# Antibody Fv variants against a DUF1843 domain-containing protein

The binder covered a mostly helical surface on a DUF1843 domain-containing protein from a Verrucomicrobiales bacterium. Methionines and leucines formed a hydrophobic patch there, bordered by a short loop and a charged stretch near the C-terminus. All structures and binding effects were computed, not measured.

Target sequence: MTDSEQAALTGALQQLGVPANKAHDMAAQLDKRAHQLAEQDGRTHQDALLHLLQLMKTAHDERQQS

Starting design: VH: QVQLVQSGAEVKKPGSSVKVSCKASGYTFNFYTMEWVRQAPGQGLEWMGIIRPIWDTVDYNQRFKGRVTITADESTSTAYMELSSLRSEDTAVYYCARLYILEDEANFLWGQGTLVTVSS VL: DIVMTQTPLSLSVTPGQPASISCRSSQSLVNIYGINRLHWYLQKPGQSPQLLIYEASNRASGVPDRFSGSGSGTDFTLKISRVEAEDVGVYYCMQHRHSLSTFGQGTKLEIK

Structure prediction before any mutation:
Amino acid sequence: MTDSEQAALTGALQQLGVPANKAHDMAAQLDKRAHQLAEQDGRTHQDALLHLLQLMKTAHDERQQS
Amino acid sequence: QVQLVQSGAEVKKPGSSVKVSCKASGYTFNFYTMEWVRQAPGQGLEWMGIIRPIWDTVDYNQRFKGRVTITADESTSTAYMELSSLRSEDTAVYYCARLYILEDEANFLWGQGTLVTVSS
Amino acid sequence: DIVMTQTPLSLSVTPGQPASISCRSSQSLVNIYGINRLHWYLQKPGQSPQLLIYEASNRASGVPDRFSGSGSGTDFTLKISRVEAEDVGVYYCMQHRHSLSTFGQGTKLEIK
């Protein structure tokens, strides 16, 4: 993952409520999980990453509705 | 392999406090939530509260009226639940359970339970 | 608080026969994405609870296909098409729609 890609993902995680002091390391962990899913499911890395972001968005939005 | 291991059984007197630990084994602590649920003898499950390390938030069941404090130590992947001003009706098995939010299924993993007995 | 009501509270079933458990919530459990935040757990004797069905209708990994969930909004059903001896225990529905999660009272299933 490039520095630019990690910065963009870090920003997306912050928009999902991840604290700034955690978001950079979490972006790296999310990217690693996306590679695992891409290999497991036979999908592209980008499709796996978007799927994981949707899971986080869903959890974030449910927390906000409480 | 992901496991939740809780601290051992405790016997407490009324009016005292108990702190139960729940240690997670794994590399993804920040993507878990940790919930606490108790079960009195012969009774159903009662939700106590949740900590969400990913968002640094905690929510409590109002029935405990501030007697419960839930914390986490991310460096040791350990959550804690402290219940104060213990009463005999607090005798129960206390479970930690967590959800790994990066899966399609609601993948709760439950700890083994910690028996807390409150008696004089 | 969202109140979760299970019926029946106790169920005695002959092996090989179907079983059905109802769960009703005091408020809708559908989120803004159309997902029912209702889950079913089984607590076998002497064990911690284990997930059976998530989001009303999806079987958790390793759960036999004789278990199925249905329903939406406030009314949900767990069905076992053919009860087996290993299915004994207490079944709980749980709502995870709000930060203050709640459980149903439980339904004890026994073999007749």

Numbering is sequential along each chain. Binder residues are marked VH or VL, and unmarked residues belong to the target.

## VH tryptophan 55 to methionine and VH isoleucine 101 to leucine

This variant was predicted to bind far more weakly than the starting design, which remained the working design. In CDR-H2, VH Trp55 had hydrogen-bonded to the Leu16 backbone and rested against Gly17, Ala59, His60 and Arg63. VH Ile101 in CDR-H3 had only grazed Leu55. The variant could not be placed reliably. Methionine lacks the broad indole ring and its hydrogen-bond donor, a plausible cause, although neither replacement was tested alone.

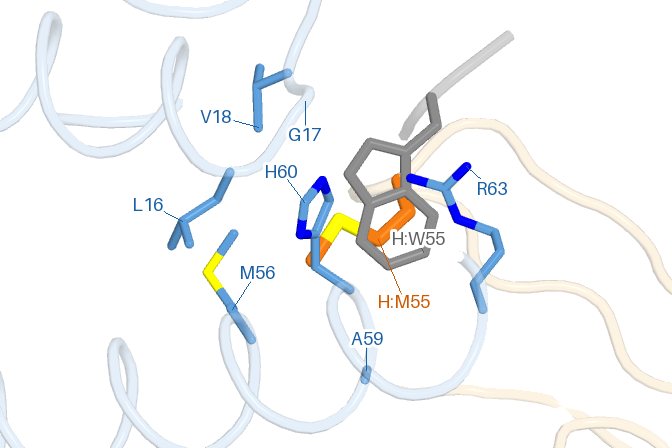
VH tryptophan 55 (gray) to methionine (orange), with target residues including Leu16, Gly17, Ala59, His60 and Arg63 in blue. Throughout, dashed lines are the polar contacts of just the one model drawn; only those that persist from model to model count as bonds in the text.

## VH arginine 52 to isoleucine and VH glutamate 103 to proline

The model suggested that this pair lowered affinity. VH Arg52 in CDR-H2 had lain against Arg63, while VH Glu103 in CDR-H3 had scarcely reached Leu55. No dependable complex emerged. Isoleucine may have been too short, or proline may have distorted its loop.

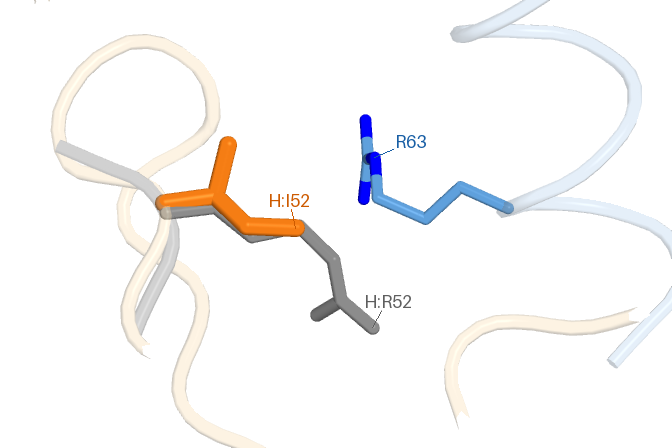
VH arginine 52 to isoleucine, overlaid on the earlier pose beside Arg63.

## VH isoleucine 54 to tyrosine

Against the working design, this variant was probably the weaker binder. VH Ile54 in CDR-H2 had touched both Met26 and Met56. Tyrosine kept only Met26, and VH Arg52 lost contact with Arg63. A compact aliphatic side chain apparently fitted these methionines better than a phenol ring.

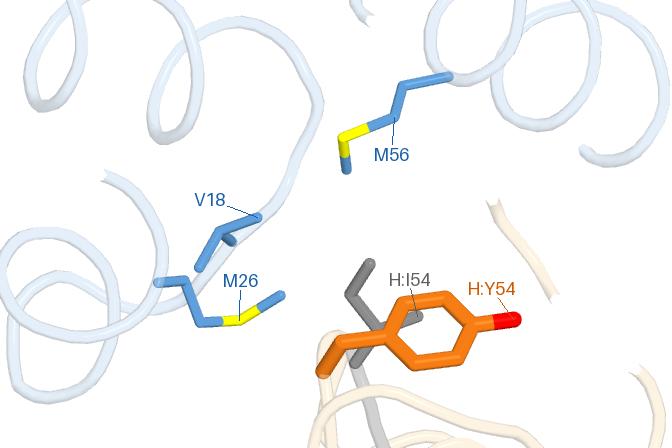
VH isoleucine 54 to tyrosine, with Val18, Met26 and Met56.

## VH arginine 52 to tryptophan

Binding was expected to be on par with the working design, and the replacement was not kept. Tryptophan lay against Arg63 as arginine had, suggesting that either large side chain could serve. VH Thr57 gained packing and a hydrogen bond with Arg63, and VH Asp56 settled against Lys22, but VH Leu102 lost Leu30.

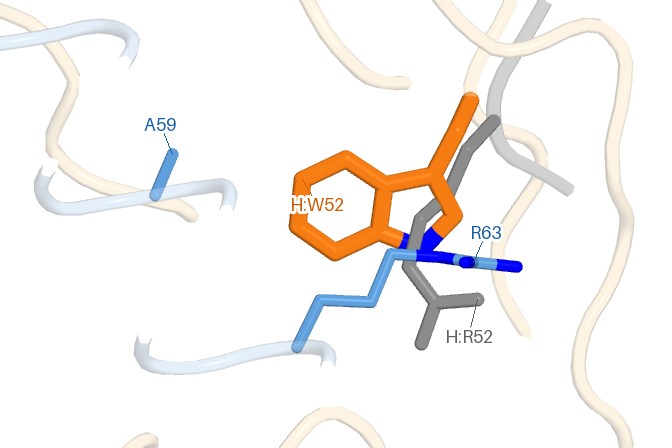
VH arginine 52 to tryptophan, with Ala59 and Arg63.

## VH glutamate 103 to serine

The model put affinity far lower than before. The glutamate had only brushed Leu55, and the variant gave no trustworthy pose, so contacts did not explain the loss. Its charge may have supported the shape of CDR-H3 or attracted the target over a longer range.

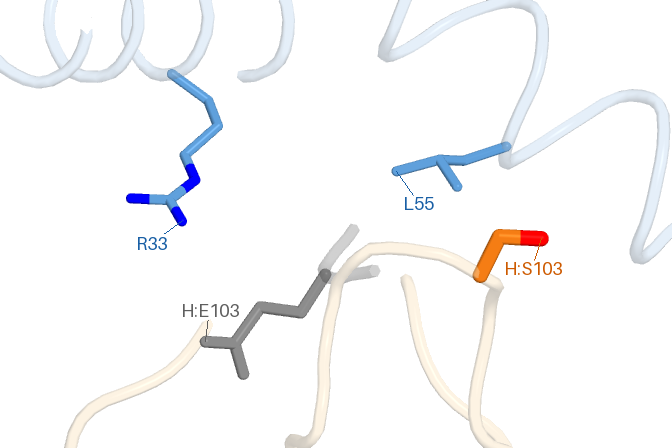
VH glutamate 103 to serine, overlaid on the earlier pose with Arg33 and Leu55.

## VH tryptophan 55 to valine and VL arginine 37 to tyrosine

Compared with the working design, this was probably a much weaker binder. Its position on the target was uncertain. Valine could not reproduce the tryptophan's hydrogen bond to Leu16, nor tyrosine the salt bridge from VL Arg37 in CDR-L1 to Glu62. Either loss could have contributed.

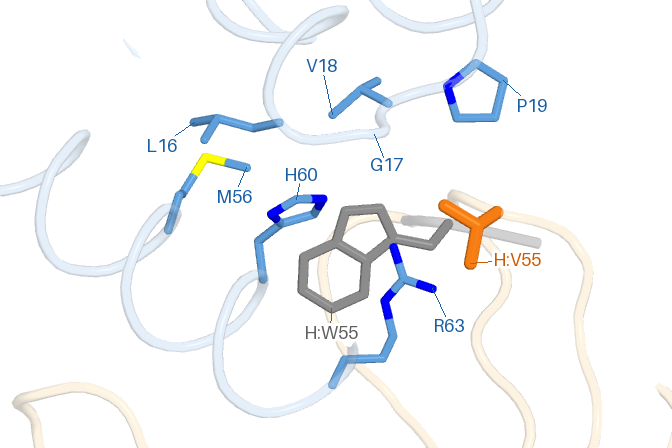
VH tryptophan 55 to valine, overlaid on the earlier pose near Leu16, Gly17, His60 and Arg63.

## VH phenylalanine 31 to histidine

This variant was predicted to show far weaker binding than the working design. VH Phe31 in CDR-H1 had nestled among Met26, Gln29 and Met56, whereas histidine yielded no reliable arrangement. Its smaller, more polar ring presumably suited the methionine patch poorly.

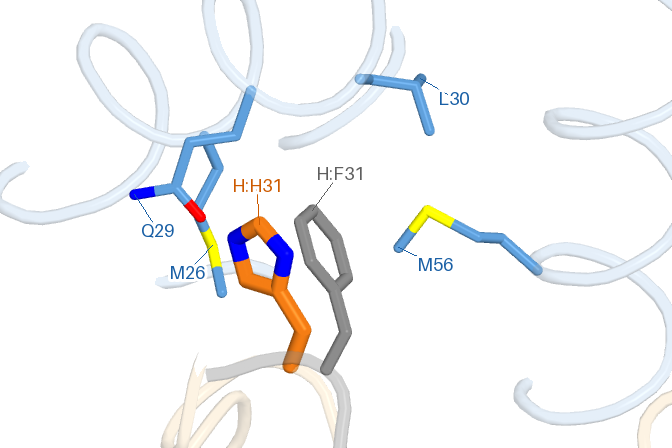
VH phenylalanine 31 to histidine, overlaid on the earlier pose with Met26, Gln29, Leu30 and Met56.

## VL isoleucine 32 to histidine

Modelling indicated that this replacement left affinity lower than before. VL Ile32 in CDR-L1 had leaned on Asp61, while histidine merely skimmed Gln65. VL Ser99 gained a hydrogen bond to Ser66, but VH Leu102 lost Leu30 and VH Arg52 came near the like charge of Arg63. The lost packing may have outweighed the new bond.

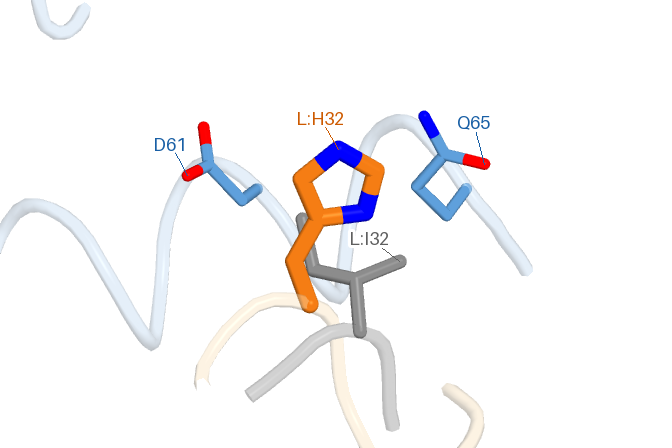
VL isoleucine 32 to histidine, with Asp61 and Gln65.

## VL isoleucine 32 to lysine and VL serine 99 to glycine

Versus the working design, this variant was probably the stronger binder, and both replacements were carried forward. Lysine kept the packing against Asp61, added a salt bridge to it and reached Gln65, despite nearing the positive Lys57. In CDR-L3, VL residue 99 traded a faint contact with Ser66 for equally faint ones with Glu62 and Arg63.

Glu62 gained a salt bridge from VL Arg97 and a backbone hydrogen bond from VL His98, but lost packing with VL Asn31. VH Leu102 again lost Leu30, and the charges of VH Arg52 and Arg63 drew close. Lysine plausibly complemented the acidic surface, and glycine may have let its loop settle, but their contributions were not separated.

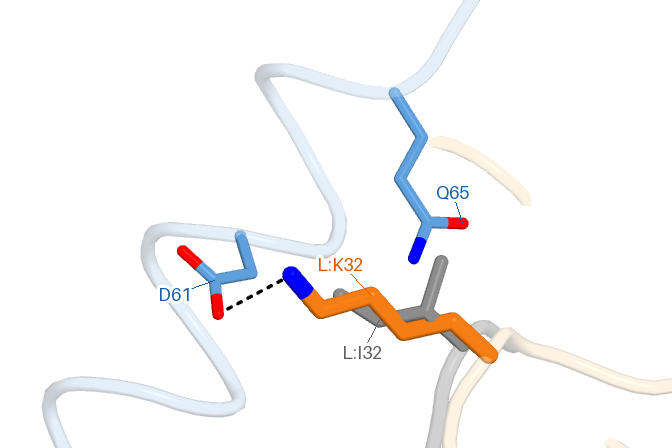
VL isoleucine 32 to lysine, with Asp61 and Gln65.

## VH phenylalanine 29 to leucine

This variant was expected to bind more strongly and became the working design. Neither side chain at this CDR-H1 position held a steady contact with the target. VH Phe31 gained packing with Met56 and VH Leu102 regained Leu30, while VH Ile54 lost Met56 and VL His98 lost Gln65. The benefit seemed indirect, perhaps through repositioning of the loop.

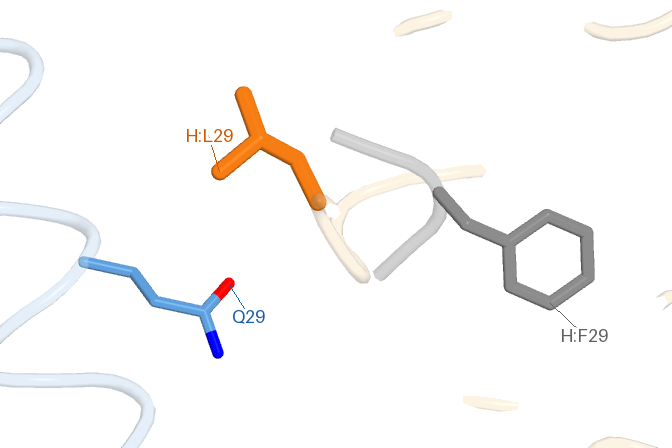
VH phenylalanine 29 to leucine, with the target's Gln29.

## VH arginine 52 to glutamate

The model suggested lower affinity than before. Glutamate stayed against Arg63 and turned the like-charge pairing into a salt bridge. However, VH Trp55 lost its hydrogen bond to Leu16 and its contact with Ala59, instead resting on Leu16 and Val18, while VH Asp56 gained Pro19. Disturbing the tryptophan may have cost more than the salt bridge returned.

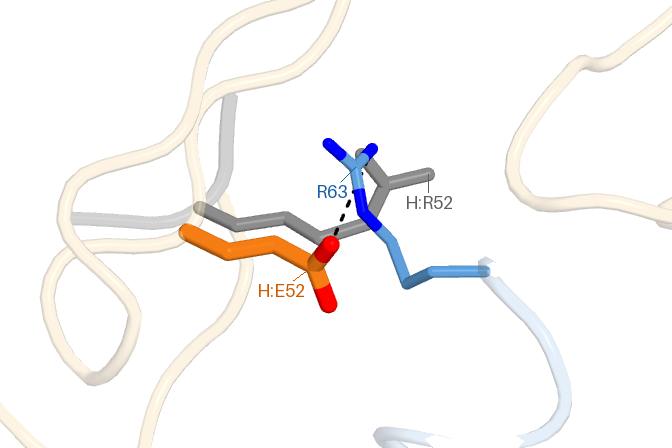
VH arginine 52 to glutamate, with Arg63.

## VL histidine 98 to tyrosine

Beside the working design, this was probably an equally good binder, and histidine was retained. Both residues hydrogen-bonded to Glu62 through the CDR-L3 backbone, which would explain why the side chain mattered little.

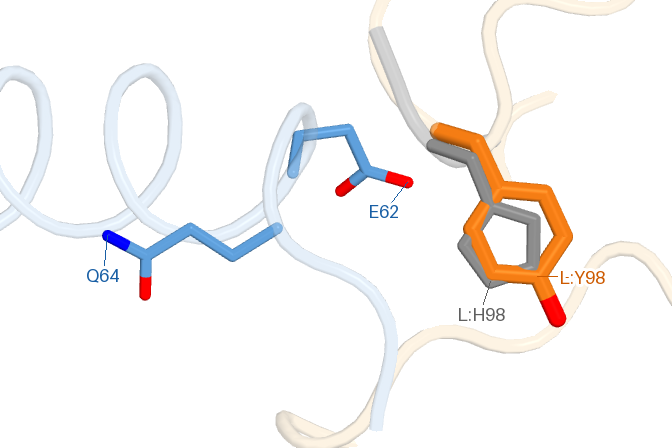
VL histidine 98 to tyrosine, with Glu62 and Gln64.

## VH phenylalanine 31 to valine and VL glycine 99 to asparagine

Predicted binding was far weaker than for the working design. VH Phe31 had contacted Met26, Leu30 and Met56, whereas valine reached Met26 and Gln29. Asparagine pressed against Arg63, which glycine had hardly touched. Arg63 also gained contact with VH Trp55, but lost packing with VH Thr57 and a salt bridge with VH Asp59. Poorer hydrophobic coverage, the rearrangement around Arg63, or both could have been responsible.

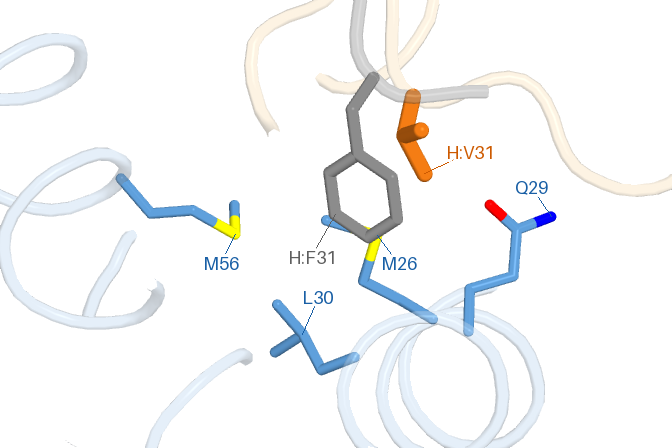
VH phenylalanine 31 to valine, with Met26, Gln29, Leu30 and Met56.

## VL histidine 96 to threonine

The model left affinity about where it was, and the replacement was not adopted. Both side chains at this CDR-L3 position only grazed Glu62, consistent with a peripheral role.

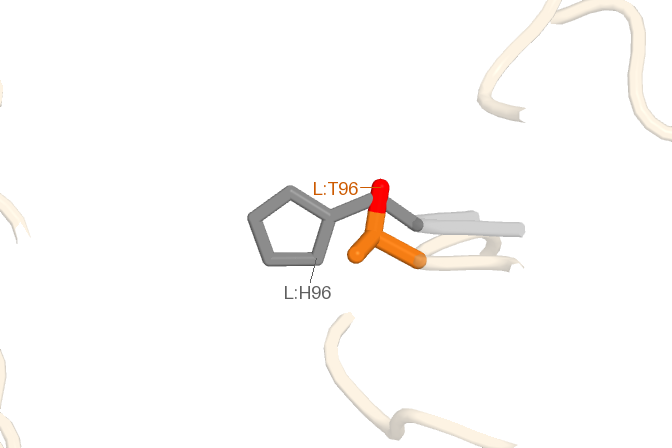
VL histidine 96 to threonine, with no target residue close enough to draw.

## VH leucine 99 to serine

Relative to the working design, this variant was probably the stronger binder, and it was kept. Neither residue steadily touched the target from this CDR-H3 position. Elsewhere, VH Ile54 recovered Met56, VH Trp55 gained Val18 and VL His98 recovered Gln65. The smaller side chain may have given neighbouring loops room to settle.

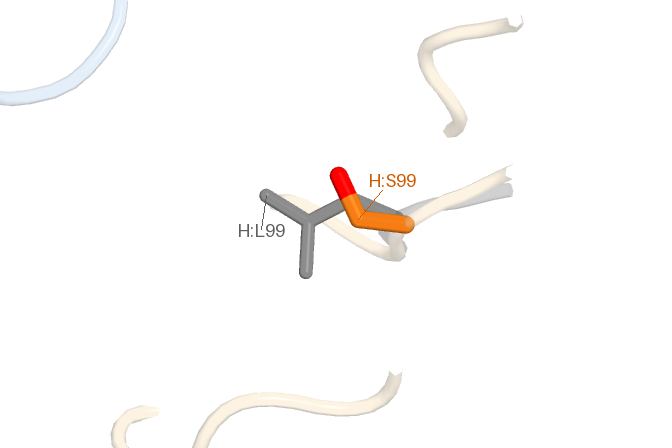
VH leucine 99 to serine, with no target residue close enough to draw.

## The resulting design and the target's preferences

The best design combined VL isoleucine 32 to lysine, VL serine 99 to glycine, VH phenylalanine 29 to leucine and VH leucine 99 to serine. It was predicted to bind far better than the starting design, with moderate confidence in the modelled interface.

Final design: VH: QVQLVQSGAEVKKPGSSVKVSCKASGYTLNFYTMEWVRQAPGQGLEWMGIIRPIWDTVDYNQRFKGRVTITADESTSTAYMELSSLRSEDTAVYYCARSYILEDEANFLWGQGTLVTVSS VL: DIVMTQTPLSLSVTPGQPASISCRSSQSLVNKYGINRLHWYLQKPGQSPQLLIYEASNRASGVPDRFSGSGSGTDFTLKISRVEAEDVGVYYCMQHRHGLSTFGQGTKLEIK

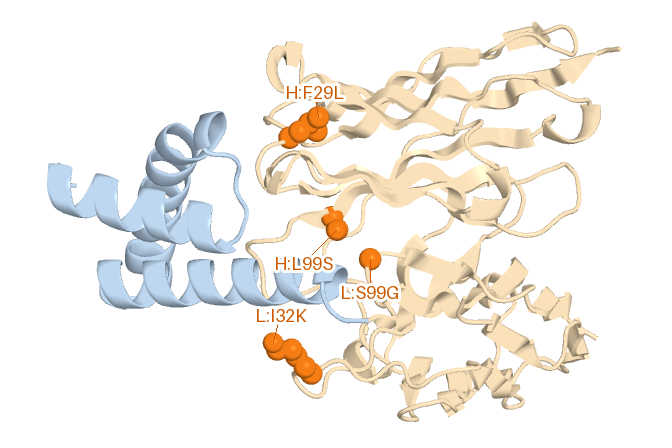
The whole final complex, with the target pale blue, the binder pale orange and side chains that differ from the start as orange spheres.

The predictions favored hydrophobic coverage of Met26, Leu30 and Met56 by VH Phe31, VH Ile54 and VH Leu102, with VH Trp55 hydrogen-bonded to the Leu16 backbone. Complementary charges surrounded this core: VL Lys32 met Asp61, VL Arg37 and VL Arg97 met Glu62, and VH Asp56 and VH Glu74 met Lys22. Behind the contacts, the model preferred the smaller VH Leu29 and VH Ser99, while VL Gly99 was favored in company with VL Lys32.

The predictions argued against histidine at VH 31 or VL 32, tyrosine at VH 54, and glutamate in place of a large arginine or tryptophan at VH 52. Every variant that gave up VH Phe31, VH Trp55 or VH Glu103 also fared worse, so the computed results favored keeping them, even though that glutamate hardly met the target.